# Binder variants against a DUF2147 domain-containing protein

The target is a DUF2147 domain-containing protein from Aurantimonadaceae.

Target sequence: MRRFLLSAALLAFASSSASAEEPILGKWRAPGGGIVEVTNCGGAYCATVVSGRHKGKTAGRMNGSEGTYEGTVTDPRDDRSYSGRAAVDGDVLKLKGCALKVLCKTQTWTRA

Starting minibinder: DEMYRSFLYLYRKANPQQRRVLTSIYRILRENAERARPRKARRIRAFAREVFAEFKRRIDDDDDDDDLNEAAIAAFLRARIAAMP

Co-folded model of the target and the binder:
């Protein structure tokens, strides 16, 4: 009897589907030196202070994808909330917060 | 005049870009308060206190860059005033 022949090649094609982790995820250093961690929280992205006297406080909640996000930014010093937008480019996060929707400021966060 | 004094206080502390935006804000609020009936004028002056307080926080905060759009701010102020009873 022939013992053959089918090498079903289980050569997995490497589909290059990299699991895209959202660029906003991870730890970020704010201008004052504080560290904020962004994690997935039920399909949104939640920012939590992970260093300093405000450790454990919420710093924001964002939605979006592929480096562009919008939602709410919360200042942990006084718990004031602002409408916010975030843009991530590599190791840089540009954060825009607006009071009264039109009085806006920006910050630059760097990946920690 | 409270509105004028608040404007002047902030103007002296503001940089040139902030001064242009602040002047536009002041003119819109003042002109509309002067044209309005007394009840609406009081609402506009109360709103002006809120706007100037928020602008002051921008001037006082050294960690942030300004992102002030004069035309968008003017449109917002006019829309808010128009919606006042």
């Amino acid at each position: 009897m022939r013992r053959f022949l089918l090498s079903a090649a289980l050569l997995a094609f490497a589909s290059s589907s990299a699991s895209a982790e959202e660029p906003i995820l991870g730890k970020w250093r704010a201008p004052g030196g504080g560290i904020v961690e962004v994690t997935n929280c039920g399909g949104a992205y939640c920012a939590t202070v992970v260093s300093g006297r405000h450790k454990g406080k919420t710093a924001g909640r964002m939605n979006g994808s592929e480096g562009t996000y919008e939602g709410t930014v919360t200042d942990p010093r006084d718990d004031r909330s602002y409408s916010g937008r975030a843009a991530v480019d590599g190791d840089v996060l540009k954060l825009k917060g607006c009071a009264l929707k039109v009085l806006c400021k920006t910050q630059t966060w760097t990946r920690a | 005049d409270e509105m004028y004094r608040s404007f002047l206080y902030l103007y002296r502390k503001a940089n040139p870009q902030q001064r242009r935006v602040l002047t536009s804000i002041y003119r819109i609020l003042r002109e509309n308060a002067e044209r309005a009936r007394p009840r609406k004028a009081r609402r506009i002056r109360a709103f002006a206190r809120e706007v100037f307080a928020e602008f002051k926080r921008r001037i006082d905060d050294d960690d942030d860059d300004d992102d002030l759009n004069e035309a968008a701010i003017a449109a917002f102020l006019r829309a808010r005033i128009a919606a006042m009873p």

All structures and binding outcomes here are computed rather than measured.

## 1. p.Asp67Gln

The modeled complex suggests that p.Asp67Gln leaves binding about level with the starting design, which remains the template. In the binder's loop, Asp67 forms a salt bridge with target Lys96 and a backbone hydrogen bond with target Cys104, whereas Gln67 holds no lasting contact. A new salt bridge from binder Arg57 to target Asp78 may compensate.

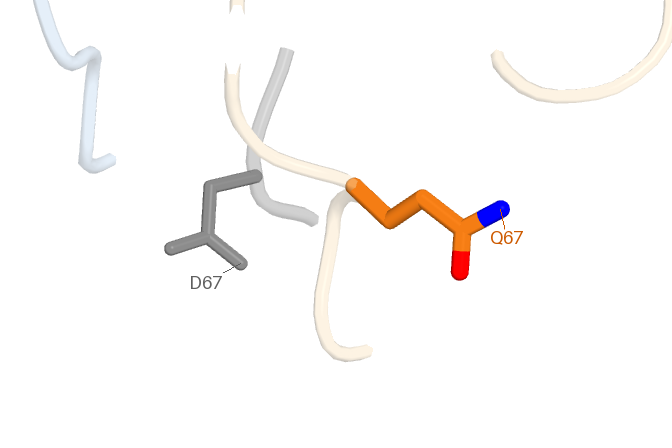
Close-up of p.Asp67Gln with the old binder laid onto the new pose, old side chain gray and new orange; target residues, elsewhere blue, are too distant to draw. The close-ups each come from a single predicted structure, whose polar contacts are dashed; a bond that most other predictions lack is treated as absent in the text.

## 2. p.Arg58Leu

With p.Arg58Leu, predicted binding is far tighter than the template's. Both residues, on binder helix 3, rest against target Leu103 and Lys105. Leucine gives up a hydrogen bond to the Leu103 backbone, but probably suits this nonpolar patch better and removes a positive charge beside Lys105. Binder Phe55 now reaches Leu103 too. This candidate becomes the template.

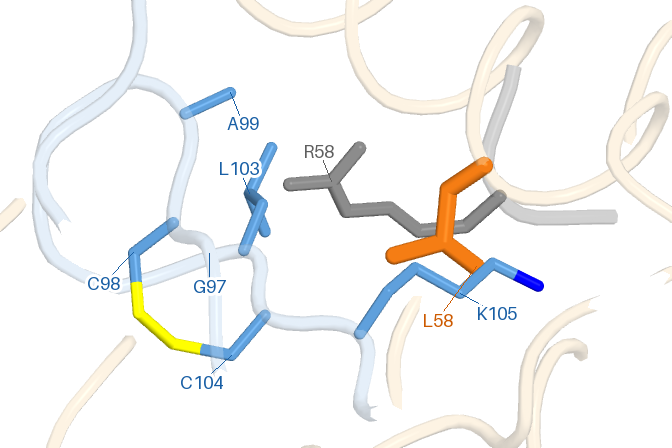
The p.Arg58Leu site with target Ala99, Leu103, Cys104 and Lys105.

## 3. p.Arg57Tyr

The p.Arg57Tyr candidate is predicted to associate far less readily than the template. This helix 3 position trades its salt bridge with target Asp78 for hydrogen bonds to target Asp75, Arg77 and Lys105. Binder Leu58, Asp64 and Asp66 all lose polar contacts with Lys105, which may outweigh the gains.

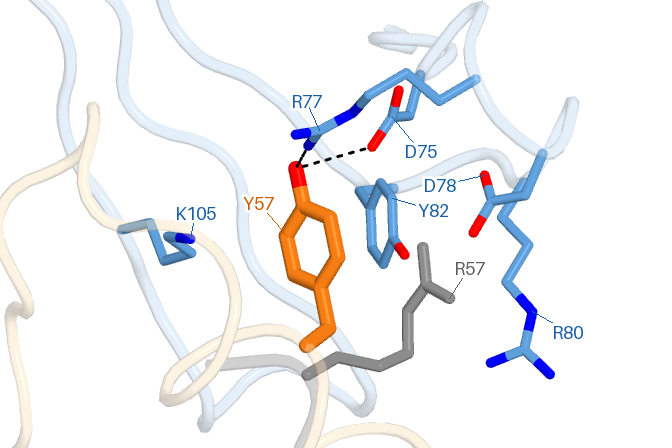
The p.Arg57Tyr site with target Asp75, Arg77, Asp78, Arg80 and Lys105.

## 4. p.Asp61Glu and p.Asp63Phe

Modeling suggests that p.Asp61Glu with p.Asp63Phe greatly loosens binding. In the binder's loop, Glu61 gains salt bridges to target Arg77 and Lys105 but approaches the like-charged target Asp75, while Phe63 settles against target Lys105 and Gln107. Backbone hydrogen bonds from binder residues 58, 61 and 64 to Lys105 disappear, a plausible cost that cannot be assigned to either edit.

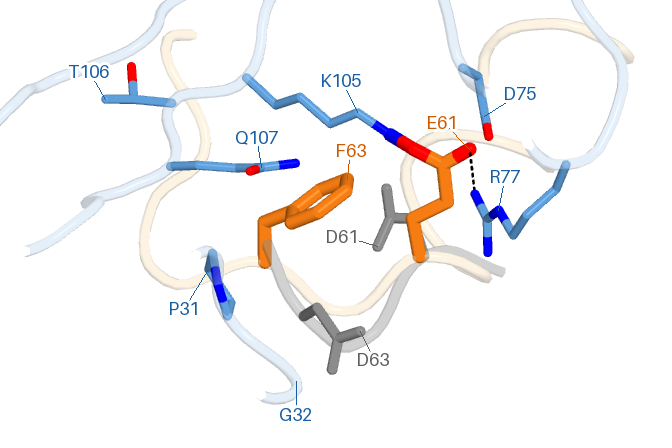
The p.Asp61Glu and p.Asp63Phe sites with target Asp75, Arg77, Lys105 and Gln107.

## 5. p.Glu54Asp and p.Asp61Ser

For p.Glu54Asp with p.Asp61Ser, the prediction is looser binding than the template's. Glu54, on binder helix 3, pairs with target Arg80 and lies against target Ala99 and Leu100. Aspartate, apparently too short, keeps only Ala99. Binder Ser61 retains the backbone bond to target Lys105 but not the packing, so either edit may contribute.

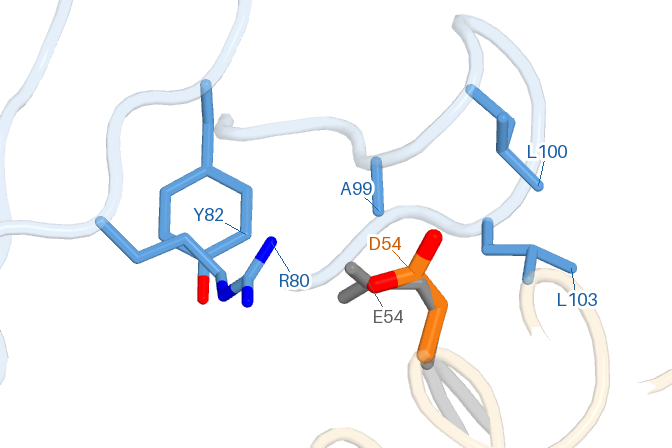
The p.Glu54Asp site with target Arg80, Ala99 and Leu100.

## 6. p.Asp67Ser

The p.Asp67Ser candidate is expected to associate far less readily than the template. Serine loses the links to target Lys96 and Cys104, and binder Phe55 and Asp64 also shed contacts. Glutamine loses the same two links without penalty in the starting design, so their value may depend on the surrounding interface.

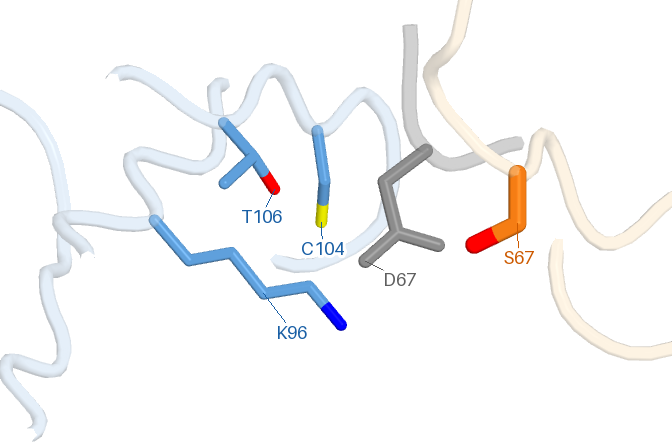
The p.Asp67Ser site with target Lys96, Cys104 and Thr106.

## 7. p.Arg57Phe and p.Asp67Met

The modeled complex suggests that p.Arg57Phe with p.Asp67Met sharply loosens binding. Binder Phe57 only grazes target Tyr82, and Met67 finds no stable partner. The salt bridges to target Asp78 and Lys96 both vanish, though the share of each edit is unresolved.

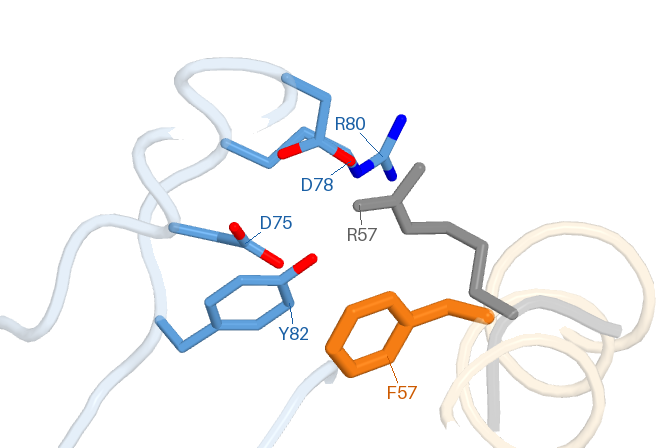
The p.Arg57Phe site with target Asp78, Arg80 and Tyr82.

## 8. p.Leu58Glu

With p.Leu58Glu, predicted binding is far looser than the template's. The binder cannot be placed reliably, so its new contacts are unknown. A carboxylate is presumably a poor substitute for leucine against target Leu103, even with target Lys105 nearby.

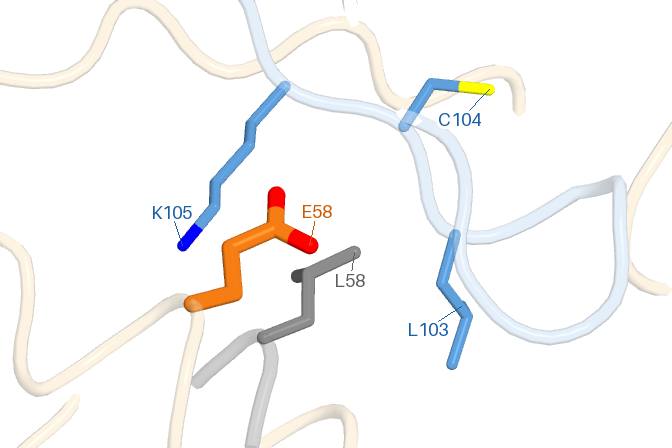
The p.Leu58Glu site with target Leu103, Cys104 and Lys105.

## 9. p.Asp64Leu and p.Asp65Tyr

The candidate carrying p.Asp64Leu and p.Asp65Tyr is predicted to associate less readily than the template. In the binder's loop, Leu64 still lies against target Lys105 and Gln107 without hydrogen bonding to them. Tyr65 keeps the backbone pairing with target Thr106 but loses a further bond to it. Added nonpolar bulk may suit this acidic loop poorly, though neither edit is isolated.

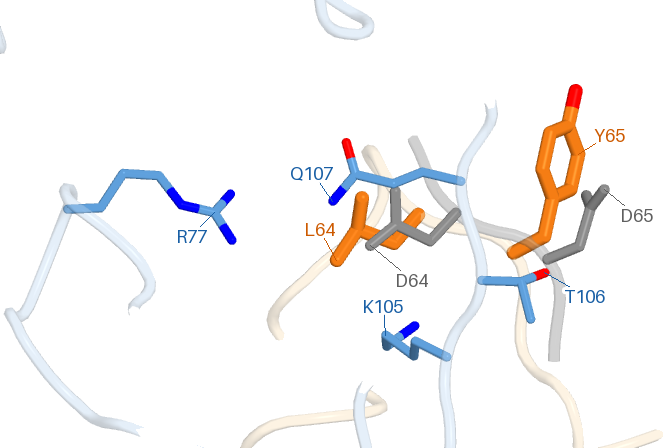
The p.Asp64Leu and p.Asp65Tyr sites with target Lys105, Thr106 and Gln107.

## 10. p.Leu58Asp and p.Asp64Asn

Modeling suggests that p.Leu58Asp with p.Asp64Asn greatly loosens binding. No trustworthy arrangement of the complex emerges. An acid again replaces the binder leucine that covers target Leu103, echoing candidate 8, although Asn64 may also contribute.

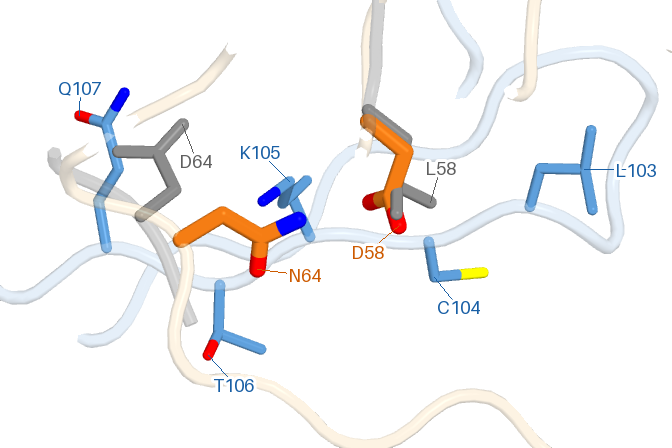
The p.Leu58Asp and p.Asp64Asn variant laid onto the template's pose, with target Leu103, Lys105 and Gln107.

## 11. p.Phe76Asn

For p.Phe76Asn, the prediction is looser binding than the template's. Phe76, on binder helix 4, spans target Leu100 and Val102. Asparagine stays against Val102 and hydrogen bonds to its backbone, but leaves Leu100. Binder Phe47 now touches both, apparently without making up for the ring.

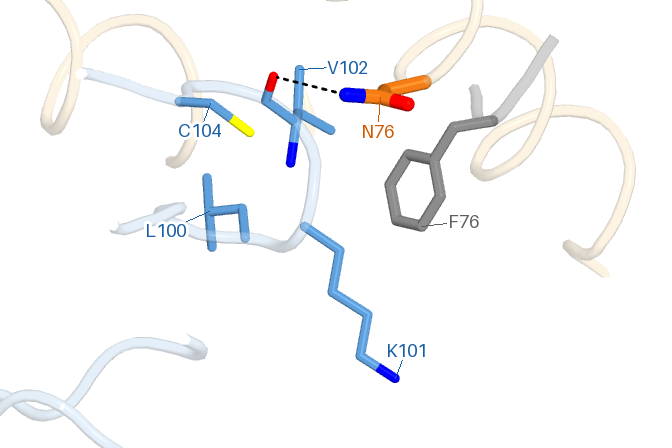
The p.Phe76Asn site with target Leu100, Lys101 and Val102.

## 12. p.Glu54Lys and p.Asp65Gly

The candidate with p.Glu54Lys and p.Asp65Gly is expected to associate less readily than the template. Binder Lys54 preserves the packing against target Ala99 and Leu100, but sets a positive charge beside target Arg80 in place of a salt bridge. Binder Gly65 still pairs with the backbone of target Thr106. Repulsion is a likely cause, though it is not tested alone.

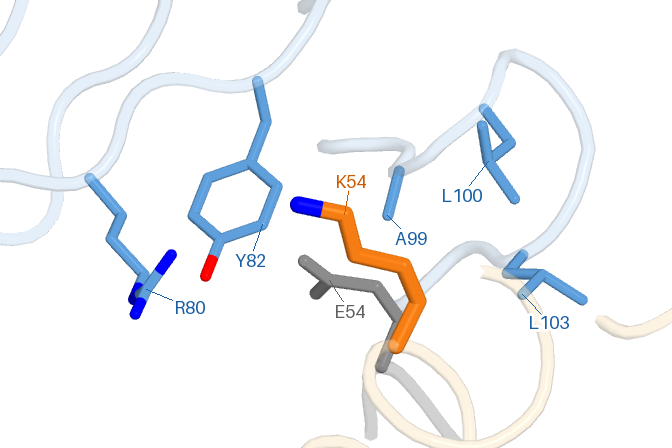
The p.Glu54Lys site with target Arg80, Ala99 and Leu100.

## 13. p.Asp65Glu and p.Ala72Glu

The modeled complex suggests that p.Asp65Glu with p.Ala72Glu tightens binding. Binder Glu65 maintains the backbone pairing with target Thr106, and position 72, on helix 4, only brushes target Val102 before and after. These contacts do not explain the gain. Both edits enter the template.

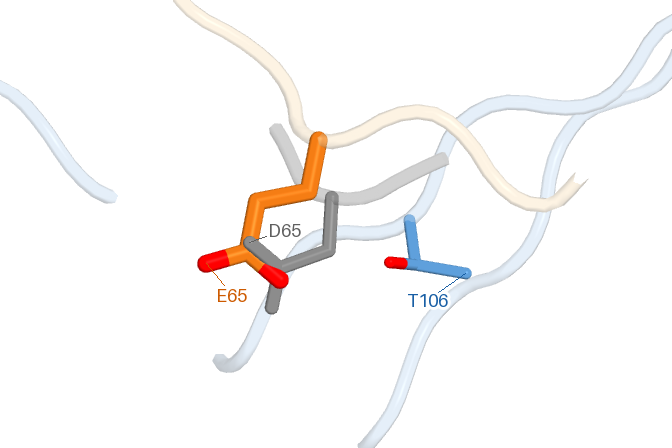
The p.Asp65Glu site with target Thr106.

## 14. p.Arg57Ala and p.Asp64Trp

With p.Arg57Ala and p.Asp64Trp, predicted binding is about the same, and the template stands. Binder Arg57 has no bridge to target Asp78 in this template, and alanine removes both its packing and its like charge beside target Arg80. Binder Trp64 exchanges hydrogen bonds for broad contact with target Leu95, Lys105, Thr106 and Gln107. Gains and losses may cancel.

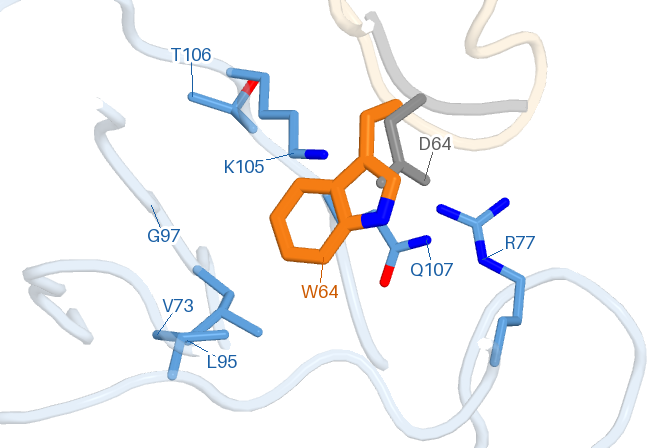
The p.Asp64Trp site with target Leu95, Lys105, Thr106 and Gln107.

## 15. p.Phe76Ile

The p.Phe76Ile candidate is predicted to associate less readily than the template. Isoleucine is nonpolar, yet like asparagine it holds target Val102 and misses target Leu100. Reach therefore seems to matter here, beyond hydrophobicity alone.

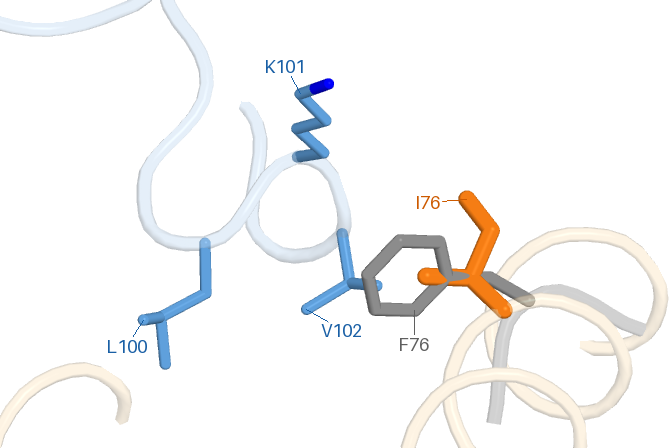
The p.Phe76Ile site with target Leu100, Lys101 and Val102.

## 16. p.Phe76Pro

Modeling suggests that p.Phe76Pro greatly loosens binding. Proline only skims target Lys101 and Val102, and binder Leu58 and Asp61 lose backbone bonds to target Lys105. Lacking an amide hydrogen, proline may also distort helix 4.

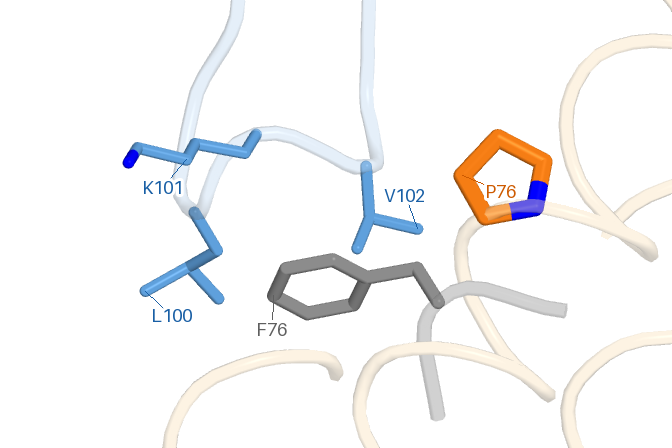
The p.Phe76Pro site with target Leu100, Lys101 and Val102.

## 17. p.Asp64Gly

For p.Asp64Gly, the prediction is tighter binding than the template's. Binder Asp64 hydrogen bonds to target Lys105 and Gln107, whereas glycine makes only glancing contact with that strand. The contacts do not account for the gain, but glycine may ease backbone strain or charge crowding in the loop. The edit is kept.

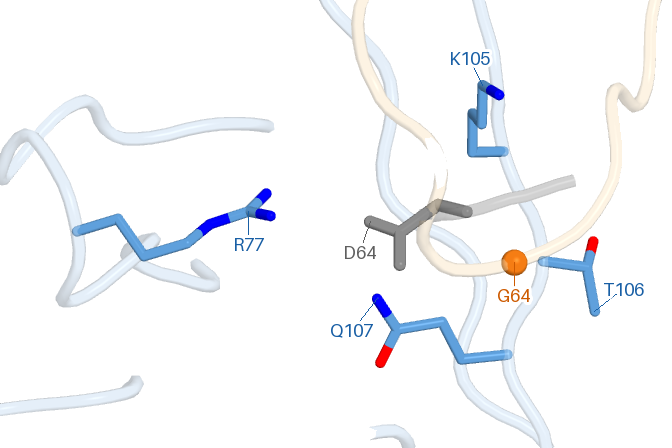
The p.Asp64Gly site with target Arg77, Lys105, Thr106 and Gln107.

## What the target wants from a binder

Candidate 17 is the best overall, with predicted binding far tighter than the starting design's. It carries p.Arg58Leu, p.Asp64Gly, p.Asp65Glu and p.Ala72Glu.

Final sequence: DEMYRSFLYLYRKANPQQRRVLTSIYRILRENAERARPRKARRIRAFAREVFAEFKRLIDDDDGEDDLNEAEIAAFLRARIAAMP

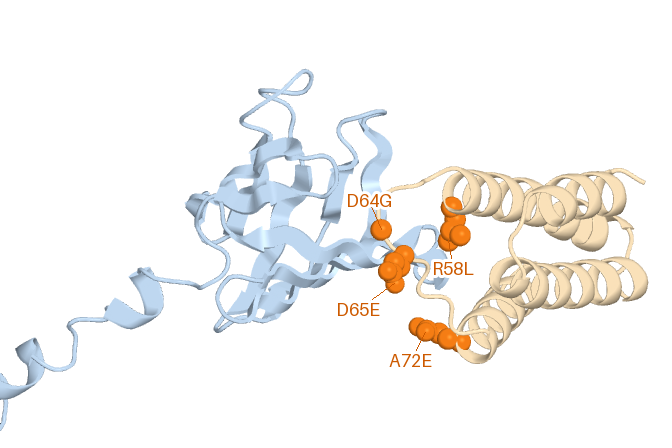
The whole final complex, target pale blue and binder pale orange, with side chains that differ from the start as orange spheres.

The predictions favor nonpolar cover for target Leu100, Val102 and Leu103. Leucine at binder position 58 and phenylalanine at 76 are the best supported choices, with binder Val51, Phe55, Leu68 and Ile73 completing the surface.

Around that patch, they favor acids facing the target's basic residues: binder Glu54 to target Arg80, Asp61 and Asp63 to target Arg77, Asp66 to target Lys105, and Asp67 to target Lys96. The binder's loop also pairs its backbone, at 65 and 67, with target Thr106 and Cys104. Glycine is preferred at 64, and glutamates at 65 and 72 are favored as a pair.

The predictions disfavor a charge at binder position 58, smaller residues and especially proline at 76, tyrosine at 57 and serine at 67. On the weaker evidence of paired edits, they also disfavor shortening Glu54 or reversing its charge.